The target is an SMI1/KNR4 family protein from Actinomycetes.

Target sequence: MNAFTRDGFVAWMERLAHLPWPMTLDAFTDLAPELGWHFTGYQYSFTADFAAGTRKVVVIDNEAGDVHTISFVLAKPSLEGVELLTELNDFFSSYVAAASETWGPPIRTVQGRNPVAAWTLPQACITEITRSEEKIHAKFLTPQGARFY

Starting nanobody binder, numbered sequentially along the chain: QVQLVESGGGLVQAGGSLKVSCAASGRTDRIYIMAWFRQAPGKEREFVSGITRDGSTSYADSVKGRFTISRDNTKNTVSLQMDSLKPEDTAVYYCAAGVYDWDDIDFPGLYYYWGQGTQVTVSS

Predicted complex (target, then binder):
């Protein structure tokens, strides 16, 4: 399993939540190298120096050009194992526990085929994690994005 | 910001057909993929069909062969032609849009913009 540690997940969300929002996508792109993130030359995408996941980051702006959502993979299988979903569930539970210890109870949860959990972070940012049958995705919403959550 | 507005929902008899459409407005140049999801009362929201900017399509097994997704990139619209409708197709149908090409287009977490939904009711 190619996965963030629970502490790595929380640390990245805390890092993002303390950036000087609002930021335009252009301003964020100028800042990105300080995060170890490098614009790929394609719209919305960066390559990150993560120890885990796919090293791909998607950054979405709104009509005003302000960054709205930052998204990346927290956990992805490295091989075709029969216990894949069990491992993903264990990672998901670990991330929920770490986030809840850090930011308090989730503001939203969904059970079922694609479980969801979300928290309010500093500056009224939001992080949401979702598990598919193949991956765990994280979305980080800036204060501008969180208004529509 | 992208706004998505669905239309074309309604009541139809089993075996009938219905077309739902979704119009995107705003920063539509940033949309790579558009999809339909549906949610029946008491059930999870589920993937129905998706289409990329370059025309690649995907369908849930339950609708394959009966539903056809199409996209007009000039008008930033996506449509879902639903034929041979069954009572179990009854749901609120949601248009969704994503900005990047990810491997699992049936995963709601890939979609950053959602419409309000349109009701489709199939009577037996």
């Amino acid at each position: 399993m190619n996965a963030f540690t629970r502490d790595g997940f929380v640390a990245w969300m805390e890092r993002l939540a303390h950036l000087p929002w609002p930021m335009t996508l252009d301003a964020f792109t100028d800042l990105a190298p300080e995060l170890g993130w490098h614009f790929t030359g394609y719209q919305y995408s960066f390559t990150a120096d993560f120890a885990a996941g796919t090293r791909k980051v998607v950054v979405i702006d709104n009509e005003a050009g302000d960054v709205h959502t930052i998204s990346f993979v927290l956990a992805k299988p490295s091989l075709e194992g029969v216990e894949l979903l069990t491992e993903l569930n264990d990672f998901f539970s670990s991330y929920v526990a770490a986030a809840s210890e850090t930011w308090g109870p989730p503001i939203r949860t969904v059970q079922g085929r694609n479980p969801v959990a979300a928290w309010t972070l500093p500056q009224a940012c939001i992080t949401e994690i979702t598990r598919s049958e193949e991956k765990i995705h994280a979305k980080f919403l800036t204060p501008q994005g969180a208004r529509f959550y | 910001q992208v706004q998505l507005v669905e239309s074309g929902g309604g009541l139809v008899q089993a075996g009938g057909s219905l077309k739902v459409s979704c119009a995107a407005s705003g920063r539509t140049d940033r949309i790579y993929i558009m999809a339909w999801f549906r949610q029946a009362p008491g059930k999870e929201r589920e993937f129905v069909s998706g289409i990329t900017r370059d025309g690649s399509t995907s369908y849930a097994d339950s609708v394959k062969g009966r539903f056809t997704i199409s996209r007009d990139n000039t008008k930033n619209t996506v449509s879902l032609q639903m034929d041979s409708l069954k009572p179990e197709d009854t749901a609120v149908y949601y248009c969704a849009a994503g900005v990047y090409d990810w491997d699992d287009i049936d995963f709601p977490g890939l979609y950053y913009y959602w419409g309000q939904g349109t009701q489709v009711t199939v009577s037996s």

All structures and outcomes described here are predicted by computation, and none has been checked by experiment.

## Candidate 1: Leu110 and Tyr111

With p.Leu110Met and p.Tyr111Thr in the binder's CDR3, predicted binding is weaker than for the parent, here the starting design. In the parent, Leu110 rests against target His137, and the Tyr111 backbone hydrogen-bonds to target Lys139. The candidate has no reliable pose, so neither substitution can be singled out, and both are dropped.

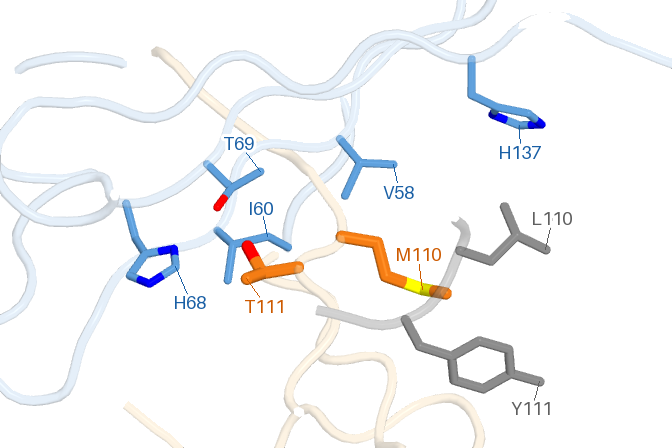
p.Leu110Met and p.Tyr111Thr are overlaid on the parent's pose near target Thr69 and His137, with old side chains gray, new ones orange and target residues blue. Each close-up shows one of several predicted models, with close polar atoms joined by dashes; the text counts only contacts that most of the models share.

## Candidate 2: Pro108 and Tyr113

The CDR3 pair p.Pro108Asp and p.Tyr113Asn comes out behind in the prediction and is discarded. Binder Pro108 only grazes target Asn114, as Tyr113 does target Ile60 and Asp61, yet the candidate cannot be placed with confidence. Losing a rigid proline or an aromatic ring may unsettle the loop.

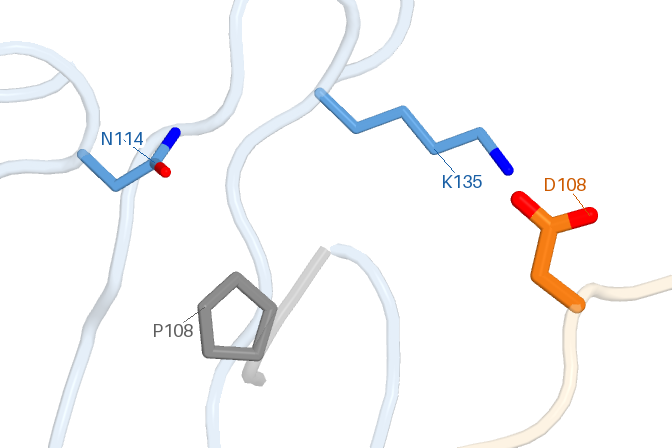
p.Pro108Asp is overlaid on the parent's pose beside target Asn114 and Lys135.

## Candidate 3: Trp102 and Asp104

Combining p.Trp102Pro and p.Asp104Tyr in CDR3 lowers predicted affinity, and the parent stays. Binder Trp102 lies against target Lys56, Val58 and His137, while Asp104 forms a salt bridge with target Lys135, close to the like-charged Glu134. The candidate's pose is uncertain, but proline is unlikely to replace the broad surface of an indole ring.

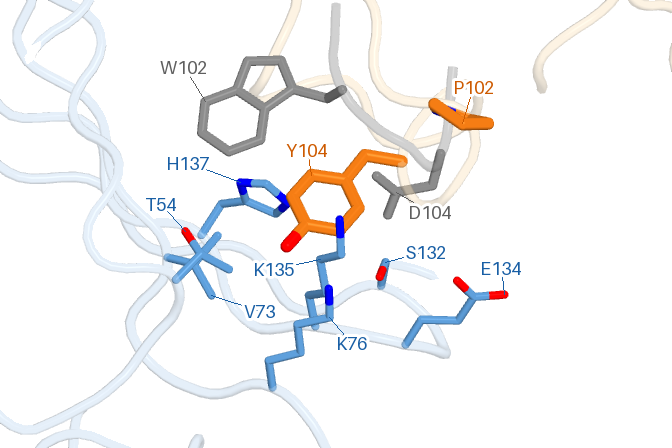
p.Trp102Pro and p.Asp104Tyr are overlaid on the parent's pose near target Glu134, Lys135 and His137.

## Candidate 4: Asp103 and Phe107

The candidate carrying p.Asp103Lys and p.Phe107Asp in CDR3 is inferior by the score and is set aside. Binder Asp103 forms salt bridges with target Lys76 and Lys135, and Phe107 sits against target Asn114, Thr130, Arg131, Ser132 and His137. No dependable pose emerges. Either the charge reversal beside two lysines or the loss of the ring could be responsible.

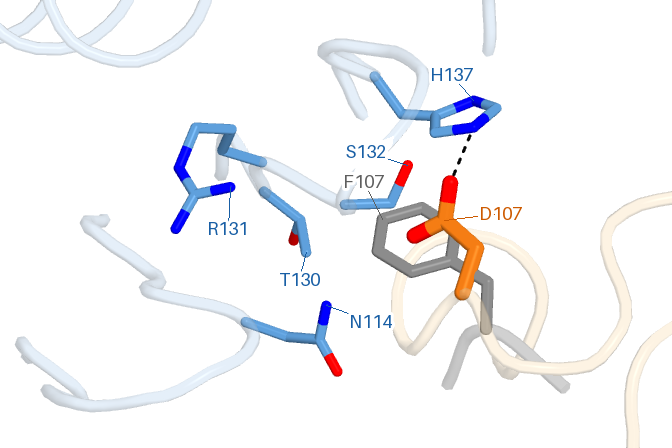
p.Phe107Asp is shown with target Asn114, Thr130, Arg131, Ser132 and His137.

## Candidate 5: Asp29 and Arg30

In CDR1, p.Asp29Ala and p.Arg30Tyr leave predicted binding about the same, so the parent is retained. Binder Asp29 brushes target Gln43, whereas alanine makes no lasting contact. Binder Arg30 packs and hydrogen-bonds with target Tyr44 and forms a salt bridge with target Asp61. Tyrosine instead lies against target Tyr44, Ile60 and Asp61 and hydrogen-bonds to the last, which may offset the lost charge pair.

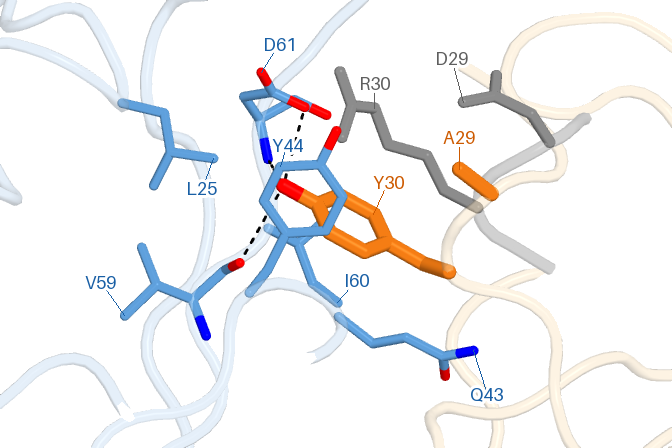
p.Asp29Ala and p.Arg30Tyr are shown with target Gln43, Tyr44, Ile60 and Asp61.

## Candidate 6: Asp29 and Ser58

With p.Asp29Phe in CDR1 and p.Ser58Asn in CDR2, the binder is predicted to bind better and becomes the parent. Neither new residue holds a steady target contact. Elsewhere, the binder's Gly109 backbone gains a hydrogen bond to target His137, and its Tyr113 settles against target Ile60. Binder Gln1, Arg27 and Tyr100 lose contacts with target Glu63, Asn62 and Val58, respectively. These mixed shifts do not clearly explain the gain.

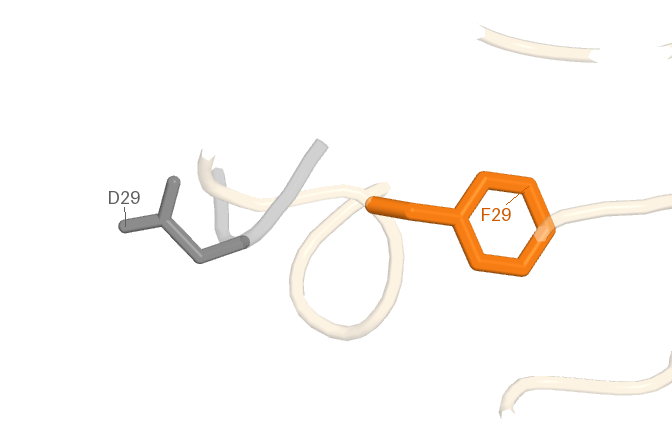
p.Asp29Phe is shown with no target residue close enough to be drawn.

## Candidate 7: Asp104 and Phe107

Predicted affinity falls sharply with p.Asp104Arg and p.Phe107Leu in CDR3, and neither is kept. Arginine puts a positive charge where binder Asp104 pairs with target Lys135, and leucine removes the ring lying by target His137. The pose becomes unreliable, and this pair alone cannot separate the two effects.

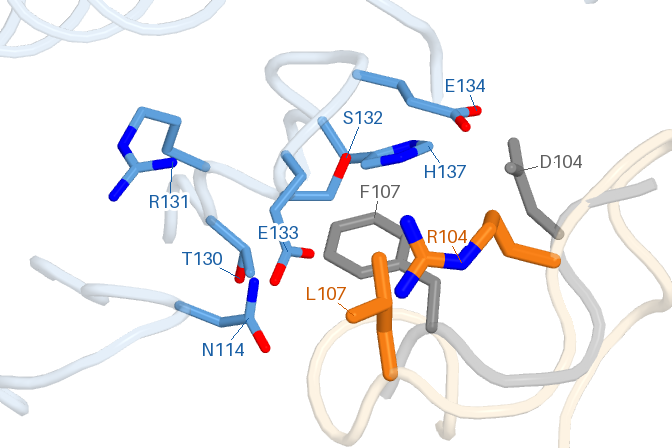
p.Asp104Arg and p.Phe107Leu are shown with target Asn114, Arg131, Glu134 and His137.

## Candidate 8: Phe107

On its own, p.Phe107Glu comes out far behind in the prediction and is rejected. The binder's phenyl ring covers target Asn114, Thr130 to Ser132 and His137, and with glutamate no trustworthy pose is found. Although target Arg131 is nearby, the site appears to need packing that a flexible, charged side chain cannot supply.

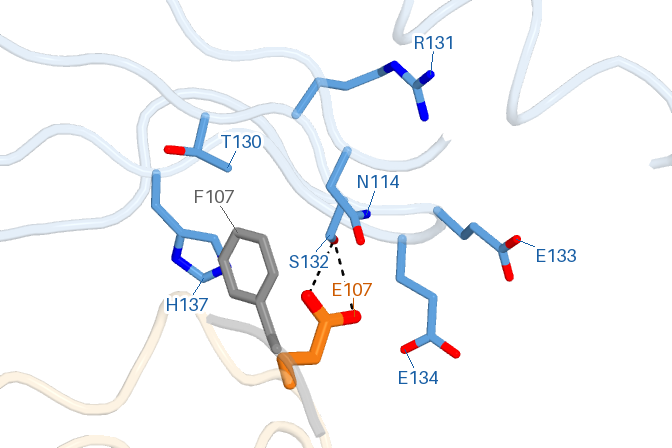
p.Phe107Glu is shown with target Asn114, Thr130, Arg131, Ser132 and His137.

## Candidate 9: Phe107

The single substitution p.Phe107Leu makes predicted binding much weaker, and the parent stands. Leucine is hydrophobic, yet the pose is again uncertain, suggesting that the patch around target His137 needs the size or flat face of phenylalanine. This substitution could by itself account for the result of candidate 7.

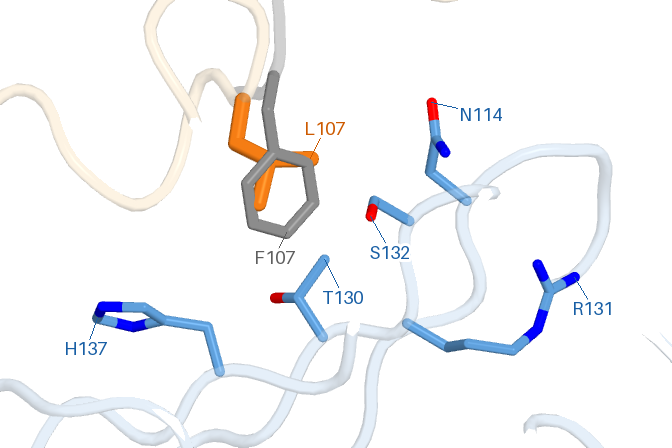
p.Phe107Leu is shown with target Asn114, Thr130, Arg131, Ser132 and His137.

## Candidate 10: Gly26

In CDR1, p.Gly26Leu is superior by the score and is carried forward. Binder Gly26 skims target Glu63, while leucine has no persistent contact. Its neighbors gain contacts: Arg27 packs against target Asp61, Thr28 hydrogen-bonds to target Gln43, and Ile31 rests on that same glutamine. Binder Gln1 leaves target Phe148. Replacing a flexible glycine may favor a loop shape that fits the target more closely.

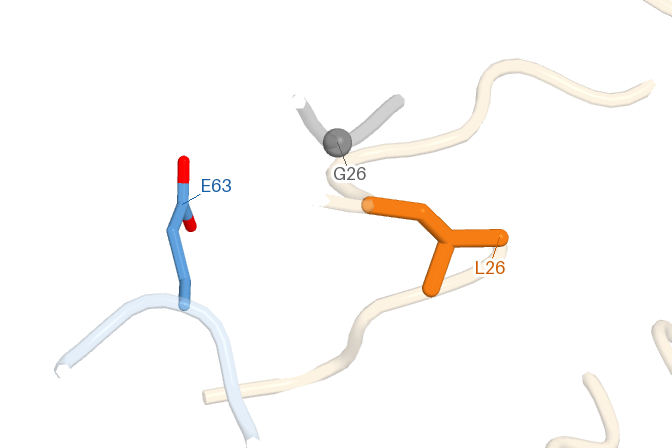
p.Gly26Leu is shown with target Glu63.

## Candidate 11: Asp101 and Asp104

Predicted affinity rises with p.Asp101Asn and p.Asp104Ser in CDR3, making this candidate the parent. In the preceding parent, binder Asp104 sits near target Glu134 and no longer bridges to target Lys135, so serine plausibly relieves repulsion, although the pair does not isolate this effect. Neither new residue steadily touches the target, nor did Asp101. Binder Tyr100 gains a hydrogen bond to the target's Gln43 backbone and packing against its Ser45. Binder Gln1 returns to target Phe148, while Phe107 loses contact with target Lys135.

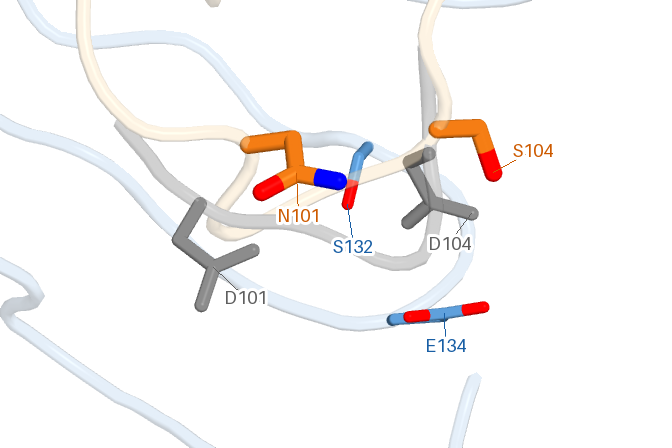
p.Asp101Asn and p.Asp104Ser are shown with target Ser132 and Glu134.

## Candidate 12: Arg27

With p.Arg27Thr in CDR1, the binder is predicted to bind worse, and arginine is retained. Arg27 lies along target Asp61 and Glu63 and forms a salt bridge with Asp61. Threonine makes no stable contact, probably because it lacks the reach and charge for this acidic patch. Binder Tyr32 and Tyr113 also lose their packing against target Tyr44 and His68, respectively.

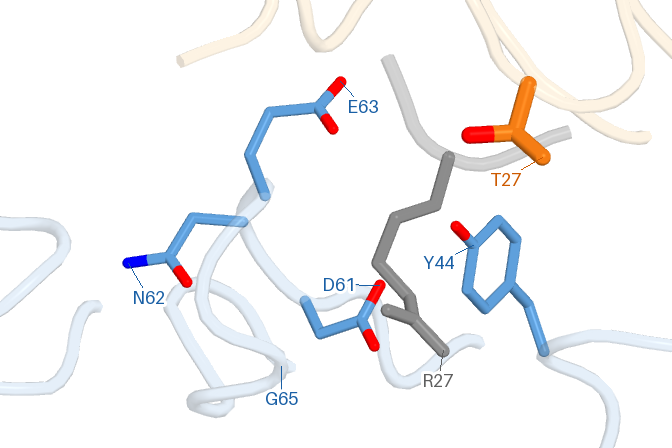
p.Arg27Thr is shown with target Tyr44, Asp61, Asn62 and Glu63.

## Candidate 13: Asp106

The CDR3 substitution p.Asp106Asn comes out roughly level in the prediction and is not adopted. Asparagine gives up the salt bridge between binder Asp106 and target Arg113, and binder Gln1 slips off target Phe148. Both contacts therefore seem to contribute little.

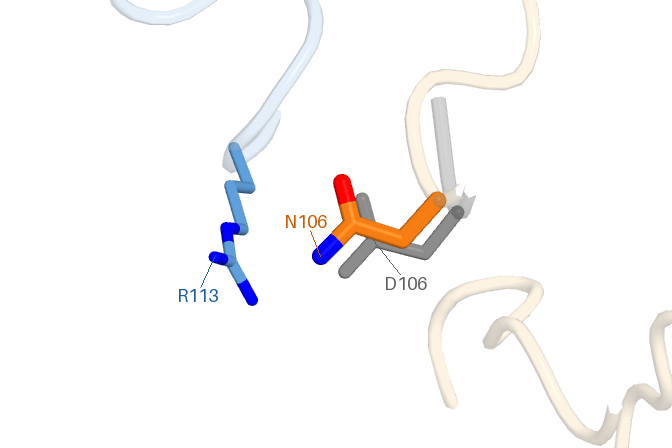
p.Asp106Asn is shown with target Arg113.

## Candidate 14: Phe107 and Gly109

Together, p.Phe107Val and p.Gly109Arg in CDR3 are far inferior by the score, leaving the parent unchanged. Valine removes the ring beside target His137, and arginine adds bulk and positive charge where the binder's Gly109 backbone hydrogen-bonds to target Lys139. The binding mode is unresolved. Because losing Phe107 alone is costly, the effect of arginine remains unknown.

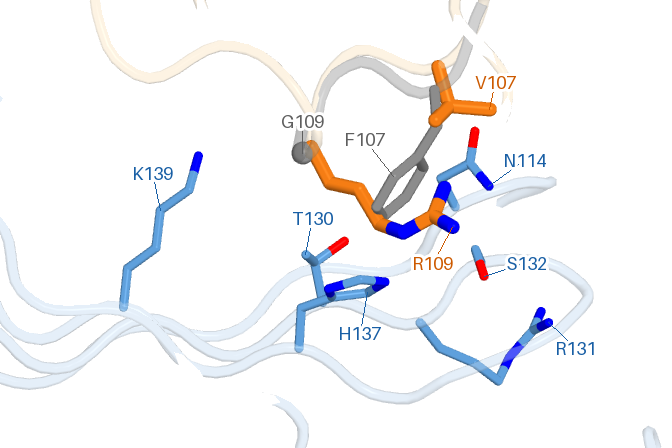
p.Phe107Val and p.Gly109Arg are overlaid on the parent's pose near target Asn114, His137 and Lys139.

## Candidate 15: Thr28 and Tyr112

For p.Thr28Met in CDR1 with p.Tyr112Arg in CDR3, predicted binding is far weaker, and both are discarded. Binder Thr28 hydrogen-bonds to target Gln43. Binder Tyr112 spans the target's strand residues Val58, Ile60, Thr69, Ser71 and Lys139, hydrogen-bonding to Ser71. The candidate lacks a credible pose. Methionine has no hydroxyl, and arginine would bring charge to a partly nonpolar surface beside a lysine, so either may contribute.

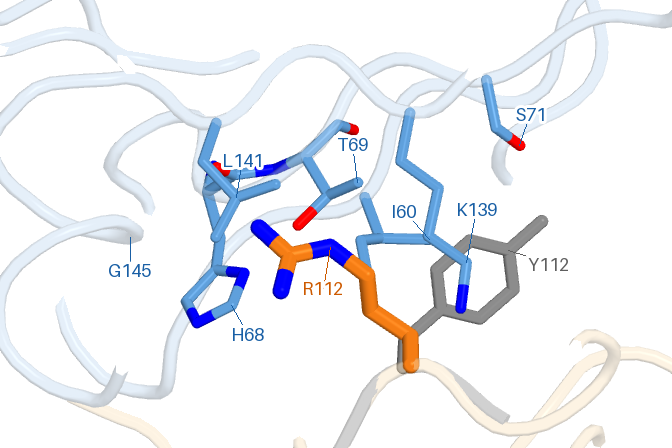
p.Tyr112Arg is overlaid on the parent's pose near target Ile60, Thr69, Ser71 and Lys139.

## Candidate 16: Phe107

With p.Phe107Ala, predicted affinity falls steeply, and phenylalanine stays. A methyl group can cover little of the surface formed by target Asn114, Thr130 to Ser132 and His137, and no pose is assigned with confidence. As with glutamate and leucine, the likely cause is loss of the ring's packing.

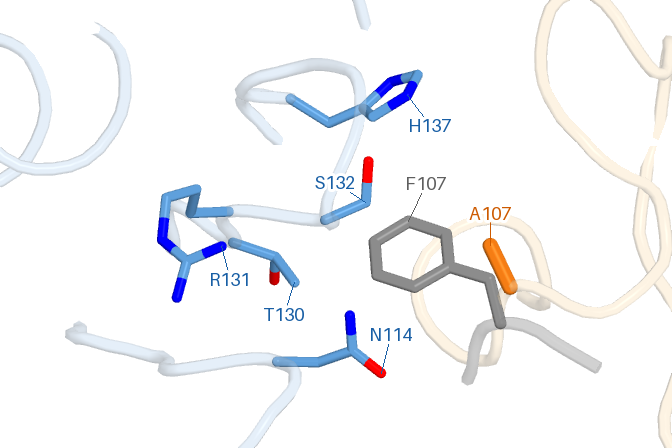
p.Phe107Ala is shown with target Asn114, Thr130, Arg131, Ser132 and His137.

## Final design and target preferences

The best design is candidate 11, which carries p.Gly26Leu, p.Asp29Phe, p.Ser58Asn, p.Asp101Asn and p.Asp104Ser. It is predicted to bind far better than the starting design, with a confidently modelled interface. None of its five new side chains steadily contacts the target, so their benefit is probably indirect.

Final sequence: QVQLVESGGGLVQAGGSLKVSCAASLRTFRIYIMAWFRQAPGKEREFVSGITRDGSTNYADSVKGRFTISRDNTKNTVSLQMDSLKPEDTAVYYCAAGVYNWDSIDFPGLYYYWGQGTQVTVSS

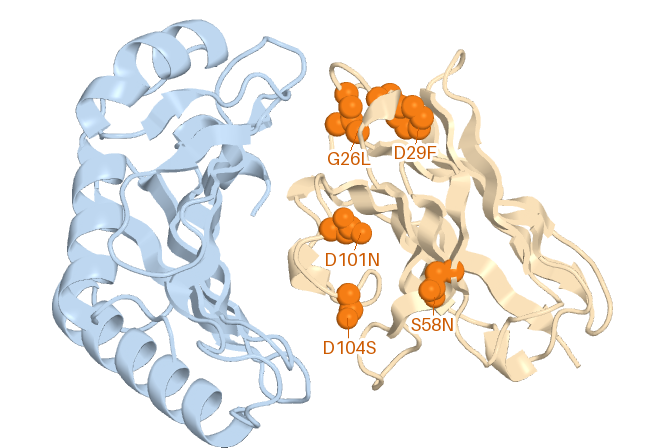
The whole final complex is shown with the target pale blue, the binder pale orange and side chains that differ from the start as orange spheres.

The predictions favor an aromatic CDR3 laid across the target's strands and adjoining loops. The clearest preference is for phenylalanine at binder position 107, against target Asn114, Thr130 to Ser132 and His137. Binder Tyr100, Trp102, Tyr112 and Tyr113 cover the surface around target Tyr44, Val58 and Ile60, and the backbone at binder positions 109 and 111 hydrogen-bonds to target Lys139. These contacts look worth preserving, although none is tested by a single substitution.

In CDR1, the predictions favor a long, positive side chain at position 27 for target Asp61, and leucine over glycine at 26, with Thr28 offering a hydroxyl to target Gln43. Neutral residues at binder positions 101 and 104 are favored as a pair, while the charge at 106 appears dispensable. The changes to avoid are smaller or charged replacements for binder Phe107, a short neutral replacement for Arg27 and, less certainly, removal of the other CDR3 rings or an unpaired acid at 104 beside target Glu134.